The target is a cyanobacterial peptidylprolyl isomerase, possibly just one domain of it, and the binder is a nanobody.

Target sequence: MNYPIPQSPQEIVALRQQPVDEELVAAAIAGLVQLGRAQGQSLEELTAQVLEEDPLLDRQQRRWLSQLVAQAWEIFS

Starting nanobody: QVQLQESGGGLVQAGGSLRLSCAASGRSVSDFNVGWYRQAPGKERELVATIVQGGITLYADSVRGRFTIARDNAKNTVYLQMNSLNPEDTAVYYCNAKDDVGYDDPGDQYWGQGTQVTVSS

Numbering runs sequentially along each chain, not by an antibody scheme. All structures and outcomes here are computed: they are plausible, but no experiment has verified them.

The starting nanobody rests against the target's helices. In CDR2, Thr50 hydrogen-bonds to the target's Gln71, which also contacts the binder's Val52 and CDR1 residue Asn33. The backbone of binder Gln53 hydrogen-bonds to target Trp64. Binder Ile56 lies against target Glu22, Trp64 and Leu68, and binder Leu58 against target Gln71, Ala72 and Ile75.

From the framework, Tyr37 hydrogen-bonds to the target's Glu74, while Leu47 touches that glutamate and Ile75. In CDR3, Asp100 forms a salt bridge with the target's Arg63, and Tyr103 meets its Glu44 and Thr47.

Each round mutates the incumbent, the best design so far, and is compared with it. Mutations always refer to the binder.

Problem 1. What happens with Leu58→Phe in CDR2 and Gly102→Asp in CDR3?

Solution. The pair is predicted to improve binding and becomes the incumbent. Phe58 keeps leucine's contacts and adds the target's Ala26, Leu68 and Phe76, although binder Ile56 loses target Trp64. Asp102 only grazes the target's Arg63 and Ser66. A ring filling a hydrophobic patch is the likelier explanation, but neither mutation is tested alone.

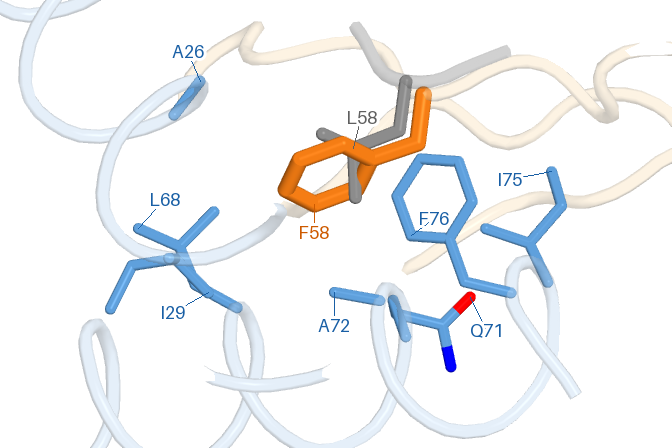
Leu58→Phe near target Ala26, Leu68, Ile75 and Phe76, with the old side chain gray, the new one orange and target residues blue. Dashes in these pictures mark polar contacts in a single prediction; only those that persist from model to model count as bonds in the text.

Problem 2. How does the design fare with Gln53→Trp and Phe58→Leu, both in CDR2?

Solution. It ranks lower, so the incumbent stays. Where glutamine made only glancing contact, Trp53 lies against the target's Gln60 and Trp64, with a backbone hydrogen bond to the latter. Leu58, however, gives up target Ala26 and Phe76. That lost packing may outweigh the gain, though the two effects cannot be separated.

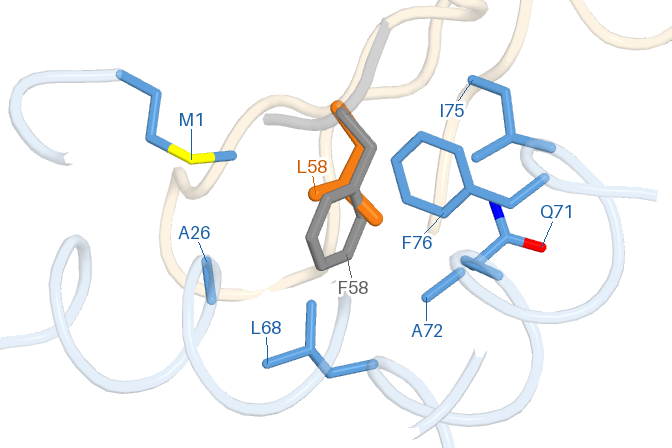
Phe58→Leu among target Ala26, Leu68, Ala72, Ile75 and Phe76.

Problem 3. What does Asn33→Thr do in CDR1?

Solution. It is predicted to be advantageous and is carried forward. Asparagine only brushed the target's Gln67 and Gln71, whereas threonine hydrogen-bonds to the first and packs against the second. Binder Thr50 also settles against Gln71. Threonine's hydroxyl and methyl seem to suit these glutamines well enough to offset losing the salt bridge from binder Asp100 to target Arg63.

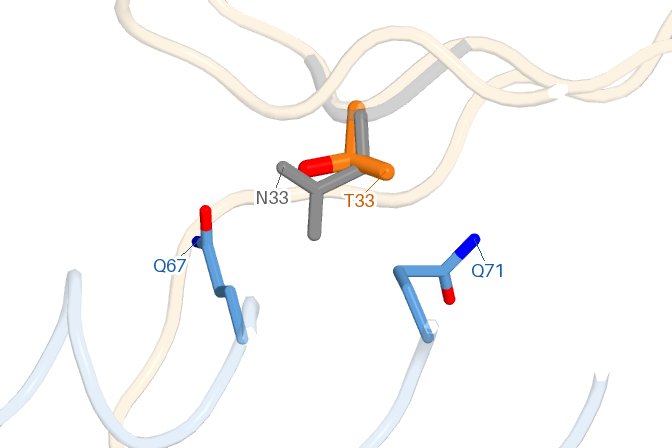
Asn33→Thr beside target Gln67 and Gln71.

Problem 4. What is the effect of Tyr103→Asp in CDR3?

Solution. The ranking barely moves, and Tyr103 stays. In this incumbent the tyrosine just skims the target's Ser66, while aspartate forms a salt bridge with its Arg62. Exposed charge pairs compete with water, which may be why this one adds little.

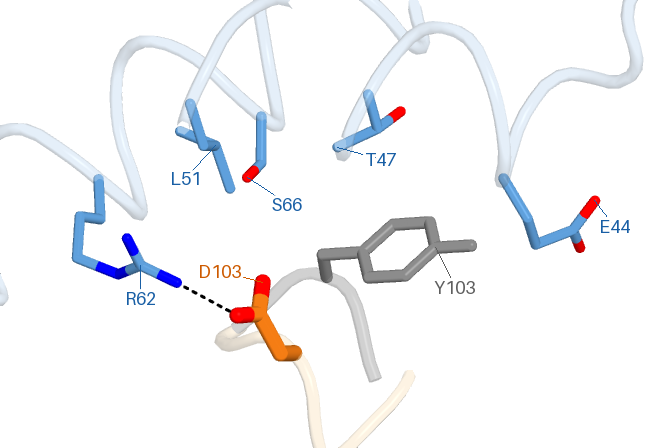
Tyr103→Asp with target Thr47, Leu51, Arg62 and Ser66.

Problem 5. How does Ile56→Leu in CDR2 compare?

Solution. It is computed to be unfavorable and is dropped. Isoleucine rests on the target's Glu22 and Leu68. Leucine keeps Glu22 but trades Leu68 for Glu23 and Trp64. Branching farther from the backbone apparently directs its bulk away from a useful hydrophobic partner.

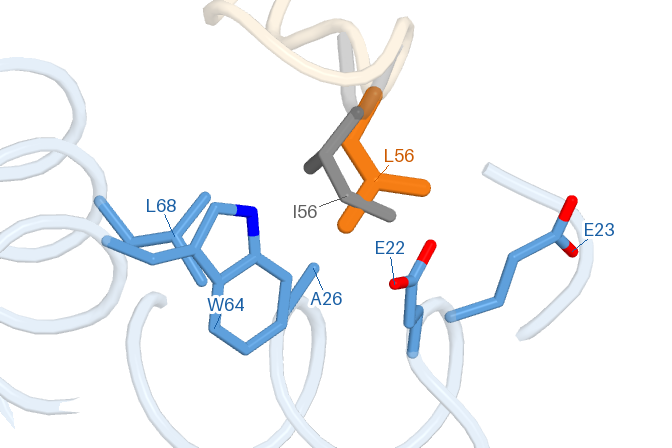
Ile56→Leu near target Glu22, Glu23, Trp64 and Leu68.

Problem 6. What follows from Asp105→Ile in CDR3?

Solution. The mutation is predicted to be tolerated, without displacing the incumbent. Neither side chain makes lasting contact with the target, so exchanging a charge for a hydrophobic group probably leaves the interface alone.

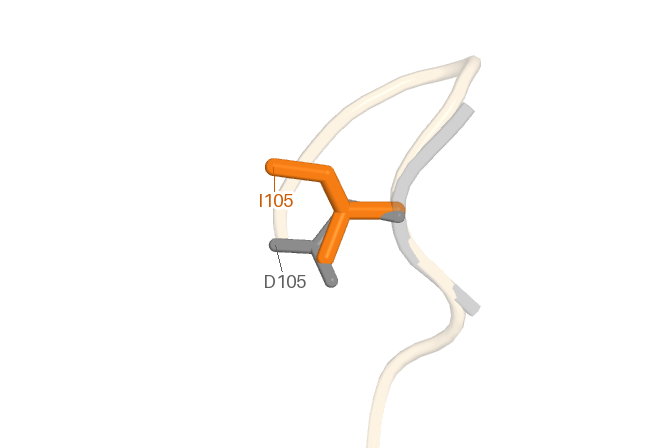
Asp105→Ile, with no target residue near enough to be drawn.

Problem 7. What happens with Ile56→Pro in CDR2?

Solution. It ranks about level and is not adopted. Proline keeps the target's Glu22 and Leu68 and adds Ala26 and Trp64, while binder Phe58 reaches target Ala30. The compact ring seems to fit, but the contacts do not explain why the extra packing brings no gain.

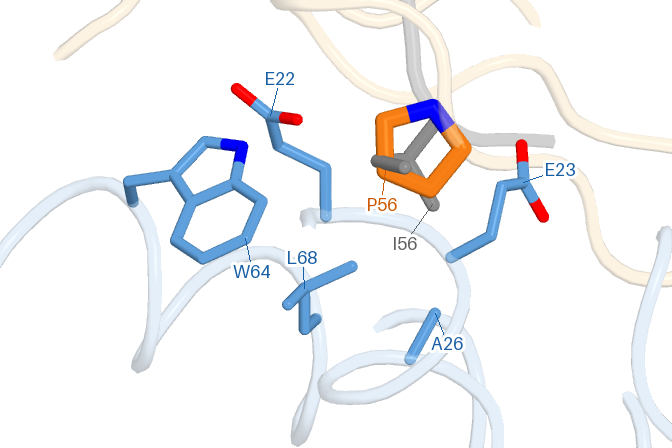
Ile56→Pro among target Glu22, Ala26, Trp64 and Leu68.

Problem 8. How do Ile56→Lys and Tyr59→Gly fare together in CDR2?

Solution. They are predicted to impair binding severely and are discarded. No reliable pose emerges. Previously, Ile56 lay on the target's Glu22 and Leu68, and Tyr59 grazed its Ile75 and Phe76. A long, charged lysine may fit poorly beside Leu68, or glycine may loosen the binder's backbone.

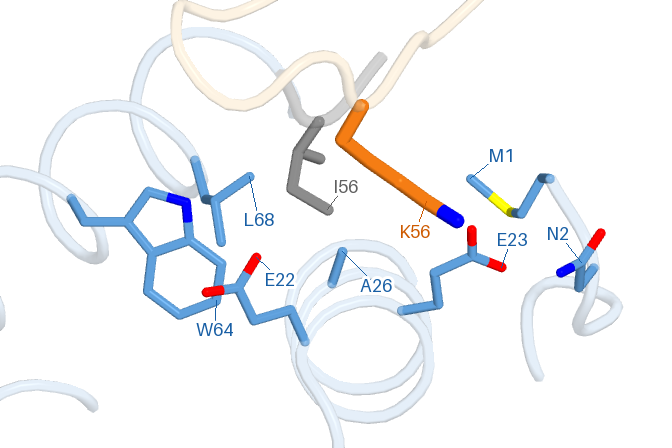
Ile56→Lys with target Glu22, Glu23, Trp64 and Leu68.

Problem 9. What does Tyr59→Val do in CDR2?

Solution. Predicted binding is essentially unchanged, and tyrosine is retained. Both residues merely brush the target's Ile75 and Phe76, although binder Ala60 now meets Ile75. The aromatic ring appears dispensable at this edge of the interface.

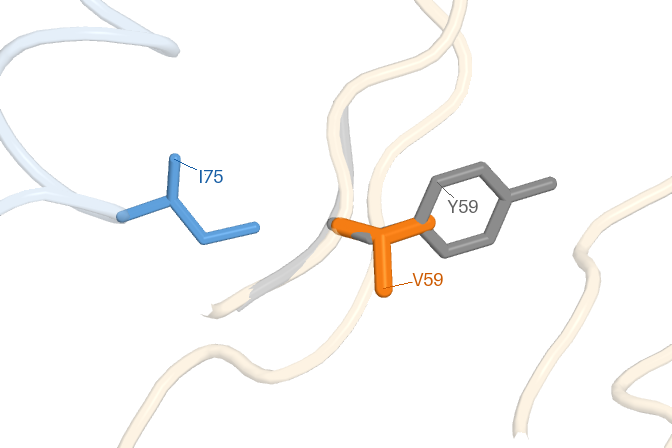
Tyr59→Val beside target Ile75.

Problem 10. What is the effect of Val52→Tyr in CDR2?

Solution. It is predicted to be highly damaging, so valine stays. Valine nestles against the target's Leu68 and Gln71, but with tyrosine the complex cannot be modelled with confidence. There is probably no room for a large ring so close to the helix.

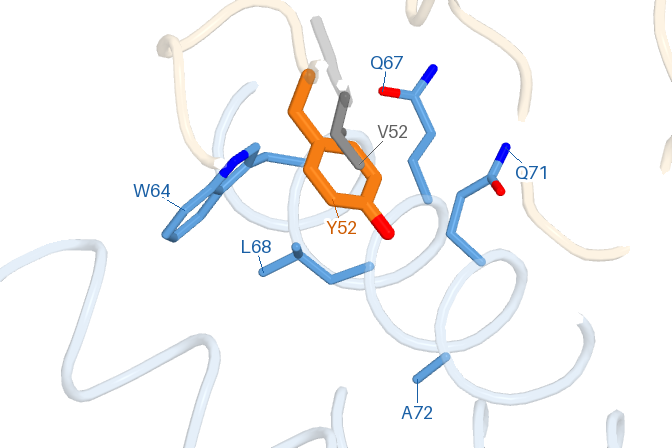
Val52→Tyr with target Trp64, Gln67, Leu68 and Gln71.

Problem 11. How does Gln53→Met in CDR2 compare?

Solution. The change is computed to be neutral and is set aside. In this incumbent, Gln53 hydrogen-bonds through its backbone to the target's Trp64, and methionine does the same. A main-chain bond plausibly makes the side chain less important.

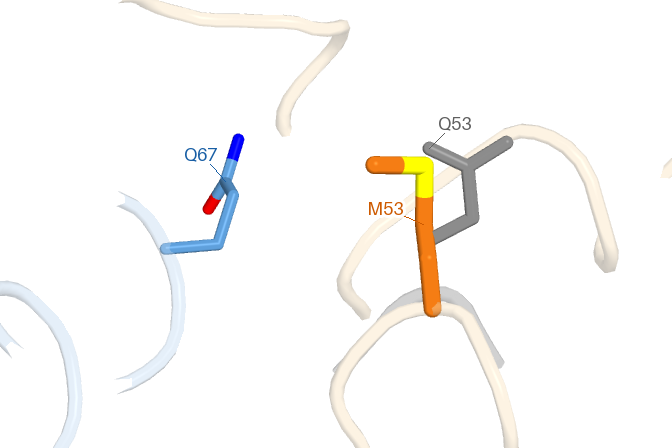
Gln53→Met near target Gln67.

Problem 12. What follows from Asp100→Leu in CDR3?

Solution. It ranks much the same, leaving the incumbent in place. Leucine preserves the packing against the target's Arg63 and Gln67 but cannot make aspartate's hydrogen bond to Gln67. The backbone of binder Asp99 bonds to that glutamine instead, perhaps compensating.

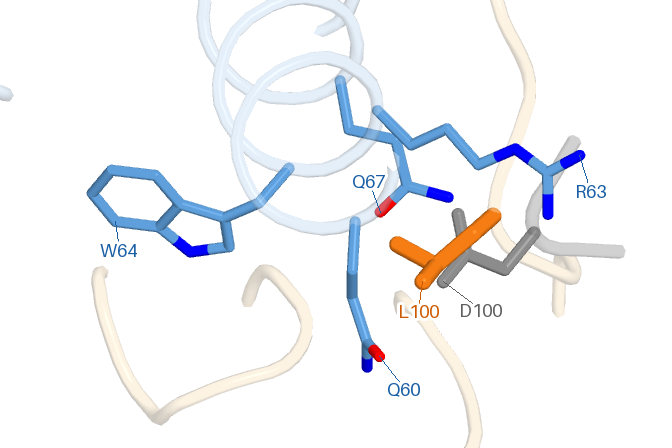
Asp100→Leu near target Arg63, Trp64 and Gln67.

Problem 13. What happens with Phe58→Trp in CDR2 and Tyr103→Arg in CDR3?

Solution. The pair is predicted to diminish binding sharply and is rejected. It yields no dependable pose. Tryptophan may be too large for phenylalanine's place among the target's Ala26, Leu68, Ala72, Ile75 and Phe76. Tyr103 hardly touched the target, but an arginine there could be repelled by target Arg62, so the cause remains open.

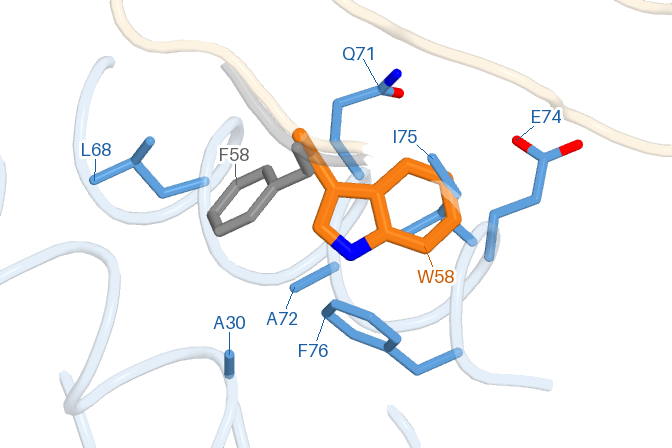
Phe58→Trp, laid onto the earlier design's pose, with target Leu68, Ala72, Ile75 and Phe76.

Problem 14. What does Ile56→Val do in CDR2?

Solution. Valine is predicted to boost binding, making this the new incumbent. It keeps the target's Glu22 and Leu68 and gains Val25 and Ala26, while binder Phe58 extends to target Ile29. Trimming one carbon while keeping the branch near the backbone seems to let the loop sit closer.

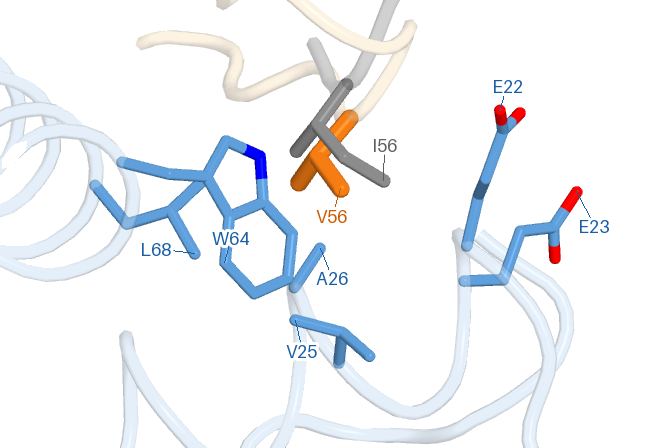
Ile56→Val among target Glu22, Val25, Ala26 and Leu68.

Problem 15. How does the design fare with Thr50→Ile in CDR2?

Solution. It ranks far lower, and threonine is kept. Threonine both hydrogen-bonds to and packs against the target's Gln71, whereas the isoleucine variant has no convincing pose. Replacing the hydroxyl with a bulkier nonpolar group probably crowds the glutamine and deprives it of a polar partner.

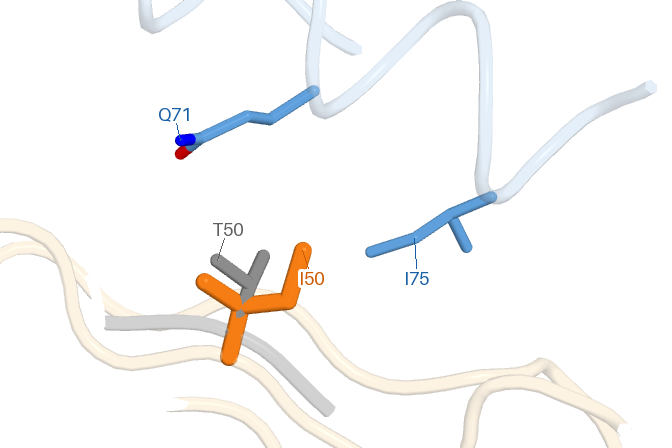
Thr50→Ile beside target Gln71 and Ile75.

Problem 16. What is the effect of Val52→Ser in CDR2?

Solution. It is computed to be strongly unfavorable and is not kept. Serine only grazes the target's Trp64, Leu68 and Gln71, where valine packed against the last two. Binder Gln53 loses its backbone bond to Trp64, and binder Val56 leaves target Val25 and Ala26. A new salt bridge from binder Lys98 to target Glu74 does not make up for this. Together with the tyrosine result, this suggests that a snug, valine-sized group seats the loop.

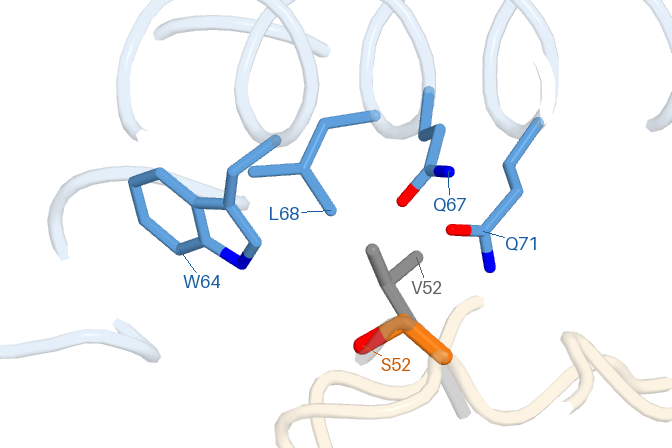
Val52→Ser with target Trp64, Leu68 and Gln71.

Problem 17. What follows from Phe58→Gly in CDR2 and Asp100→Gly in CDR3?

Solution. The combination is predicted to be very damaging, and the incumbent stands. No trustworthy pose is found. Gone are the ring that spanned the target's hydrophobic patch and the aspartate that, in this incumbent, pairs with target Arg63. Since leucine was tolerated at binder position 100, the missing ring is the stronger suspect, though it is not isolated.

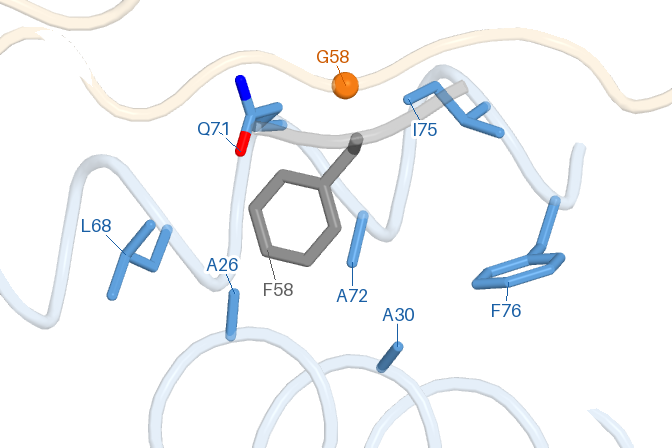
Phe58→Gly among target Ala26, Leu68, Ala72, Ile75 and Phe76.

Problem 18. How do Gly54→His and Val56→His fare together in CDR2?

Solution. They rank far lower and are discarded. Gly54 barely reached the target's Glu22, while His54 leans on its Trp64. His56 hydrogen-bonds to the backbone of target Glu22 and adds Glu23, but loses Val25. Binder Gln53 also loses its bond to target Trp64, and binder Phe58 its contact with target Ile29. Either ring, or both, may be pushing the loop out of place.

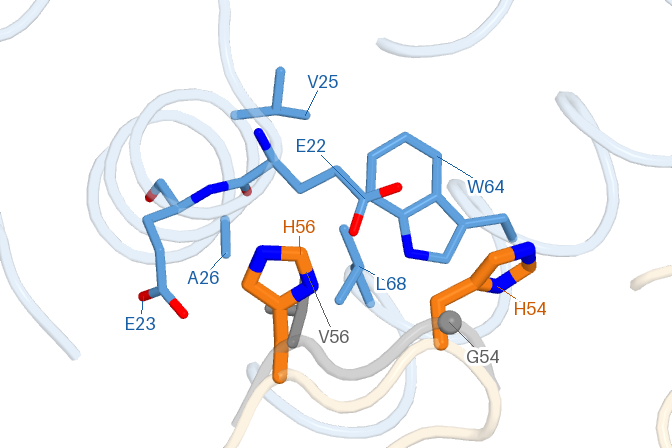
Val56→His and Gly54→His near target Glu22, Val25, Trp64 and Leu68.

The best design overall is the incumbent from round 14, carrying Asn33→Thr, Ile56→Val, Leu58→Phe and Gly102→Asp. It ranks far higher than the start, and its interface is predicted with confidence. In this model, binder Asp102 forms a salt bridge with target Arg59, and binder Tyr103 rests on target Thr47 and Leu51.

Final nanobody: QVQLQESGGGLVQAGGSLRLSCAASGRSVSDFTVGWYRQAPGKERELVATIVQGGVTFYADSVRGRFTIARDNAKNTVYLQMNSLNPEDTAVYYCNAKDDVDYDDPGDQYWGQGTQVTVSS

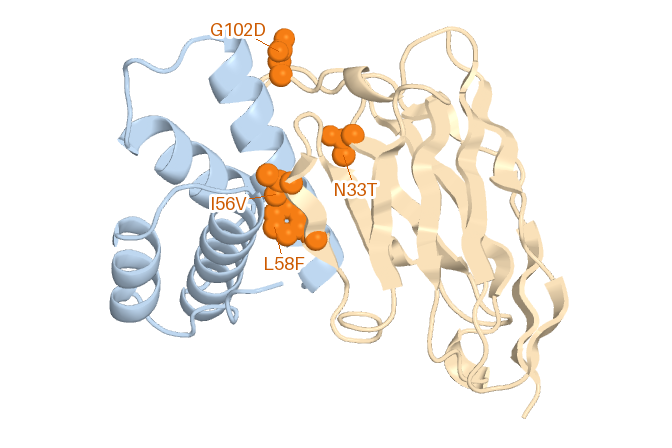
The final complex, with the target pale blue, the binder pale orange and the side chains that differ from the start as orange spheres.

The predictions favor a binder whose CDR2 closely fits the target's hydrophobic patch. Phenylalanine at binder position 58 covers target Ala26, Ile29, Leu68, Ala72, Ile75 and Phe76, although every change there was paired with another. Compact, branched valines suit binder position 52, against target Leu68 and Gln71, and position 56, against target Val25, Ala26 and Leu68.

Beside that patch, the predictions favor small hydroxyl-bearing residues: binder Thr50 for target Gln71 and binder Thr33 for target Gln67. Framework Tyr37 and Leu47 also contact the target around Glu74, but were never varied. Binder positions 53, 59, 100, 103 and 105 each accept a substitution with little predicted effect, and a new salt bridge is no guarantee of a gain.

The changes to avoid, on these predictions, are a much larger or a small polar residue at binder position 52, isoleucine in place of the hydrogen-bonding Thr50, and leucine at 56. Paired mutations also counsel caution about long or bulky residues at 54 and 56, and about shrinking or enlarging Phe58.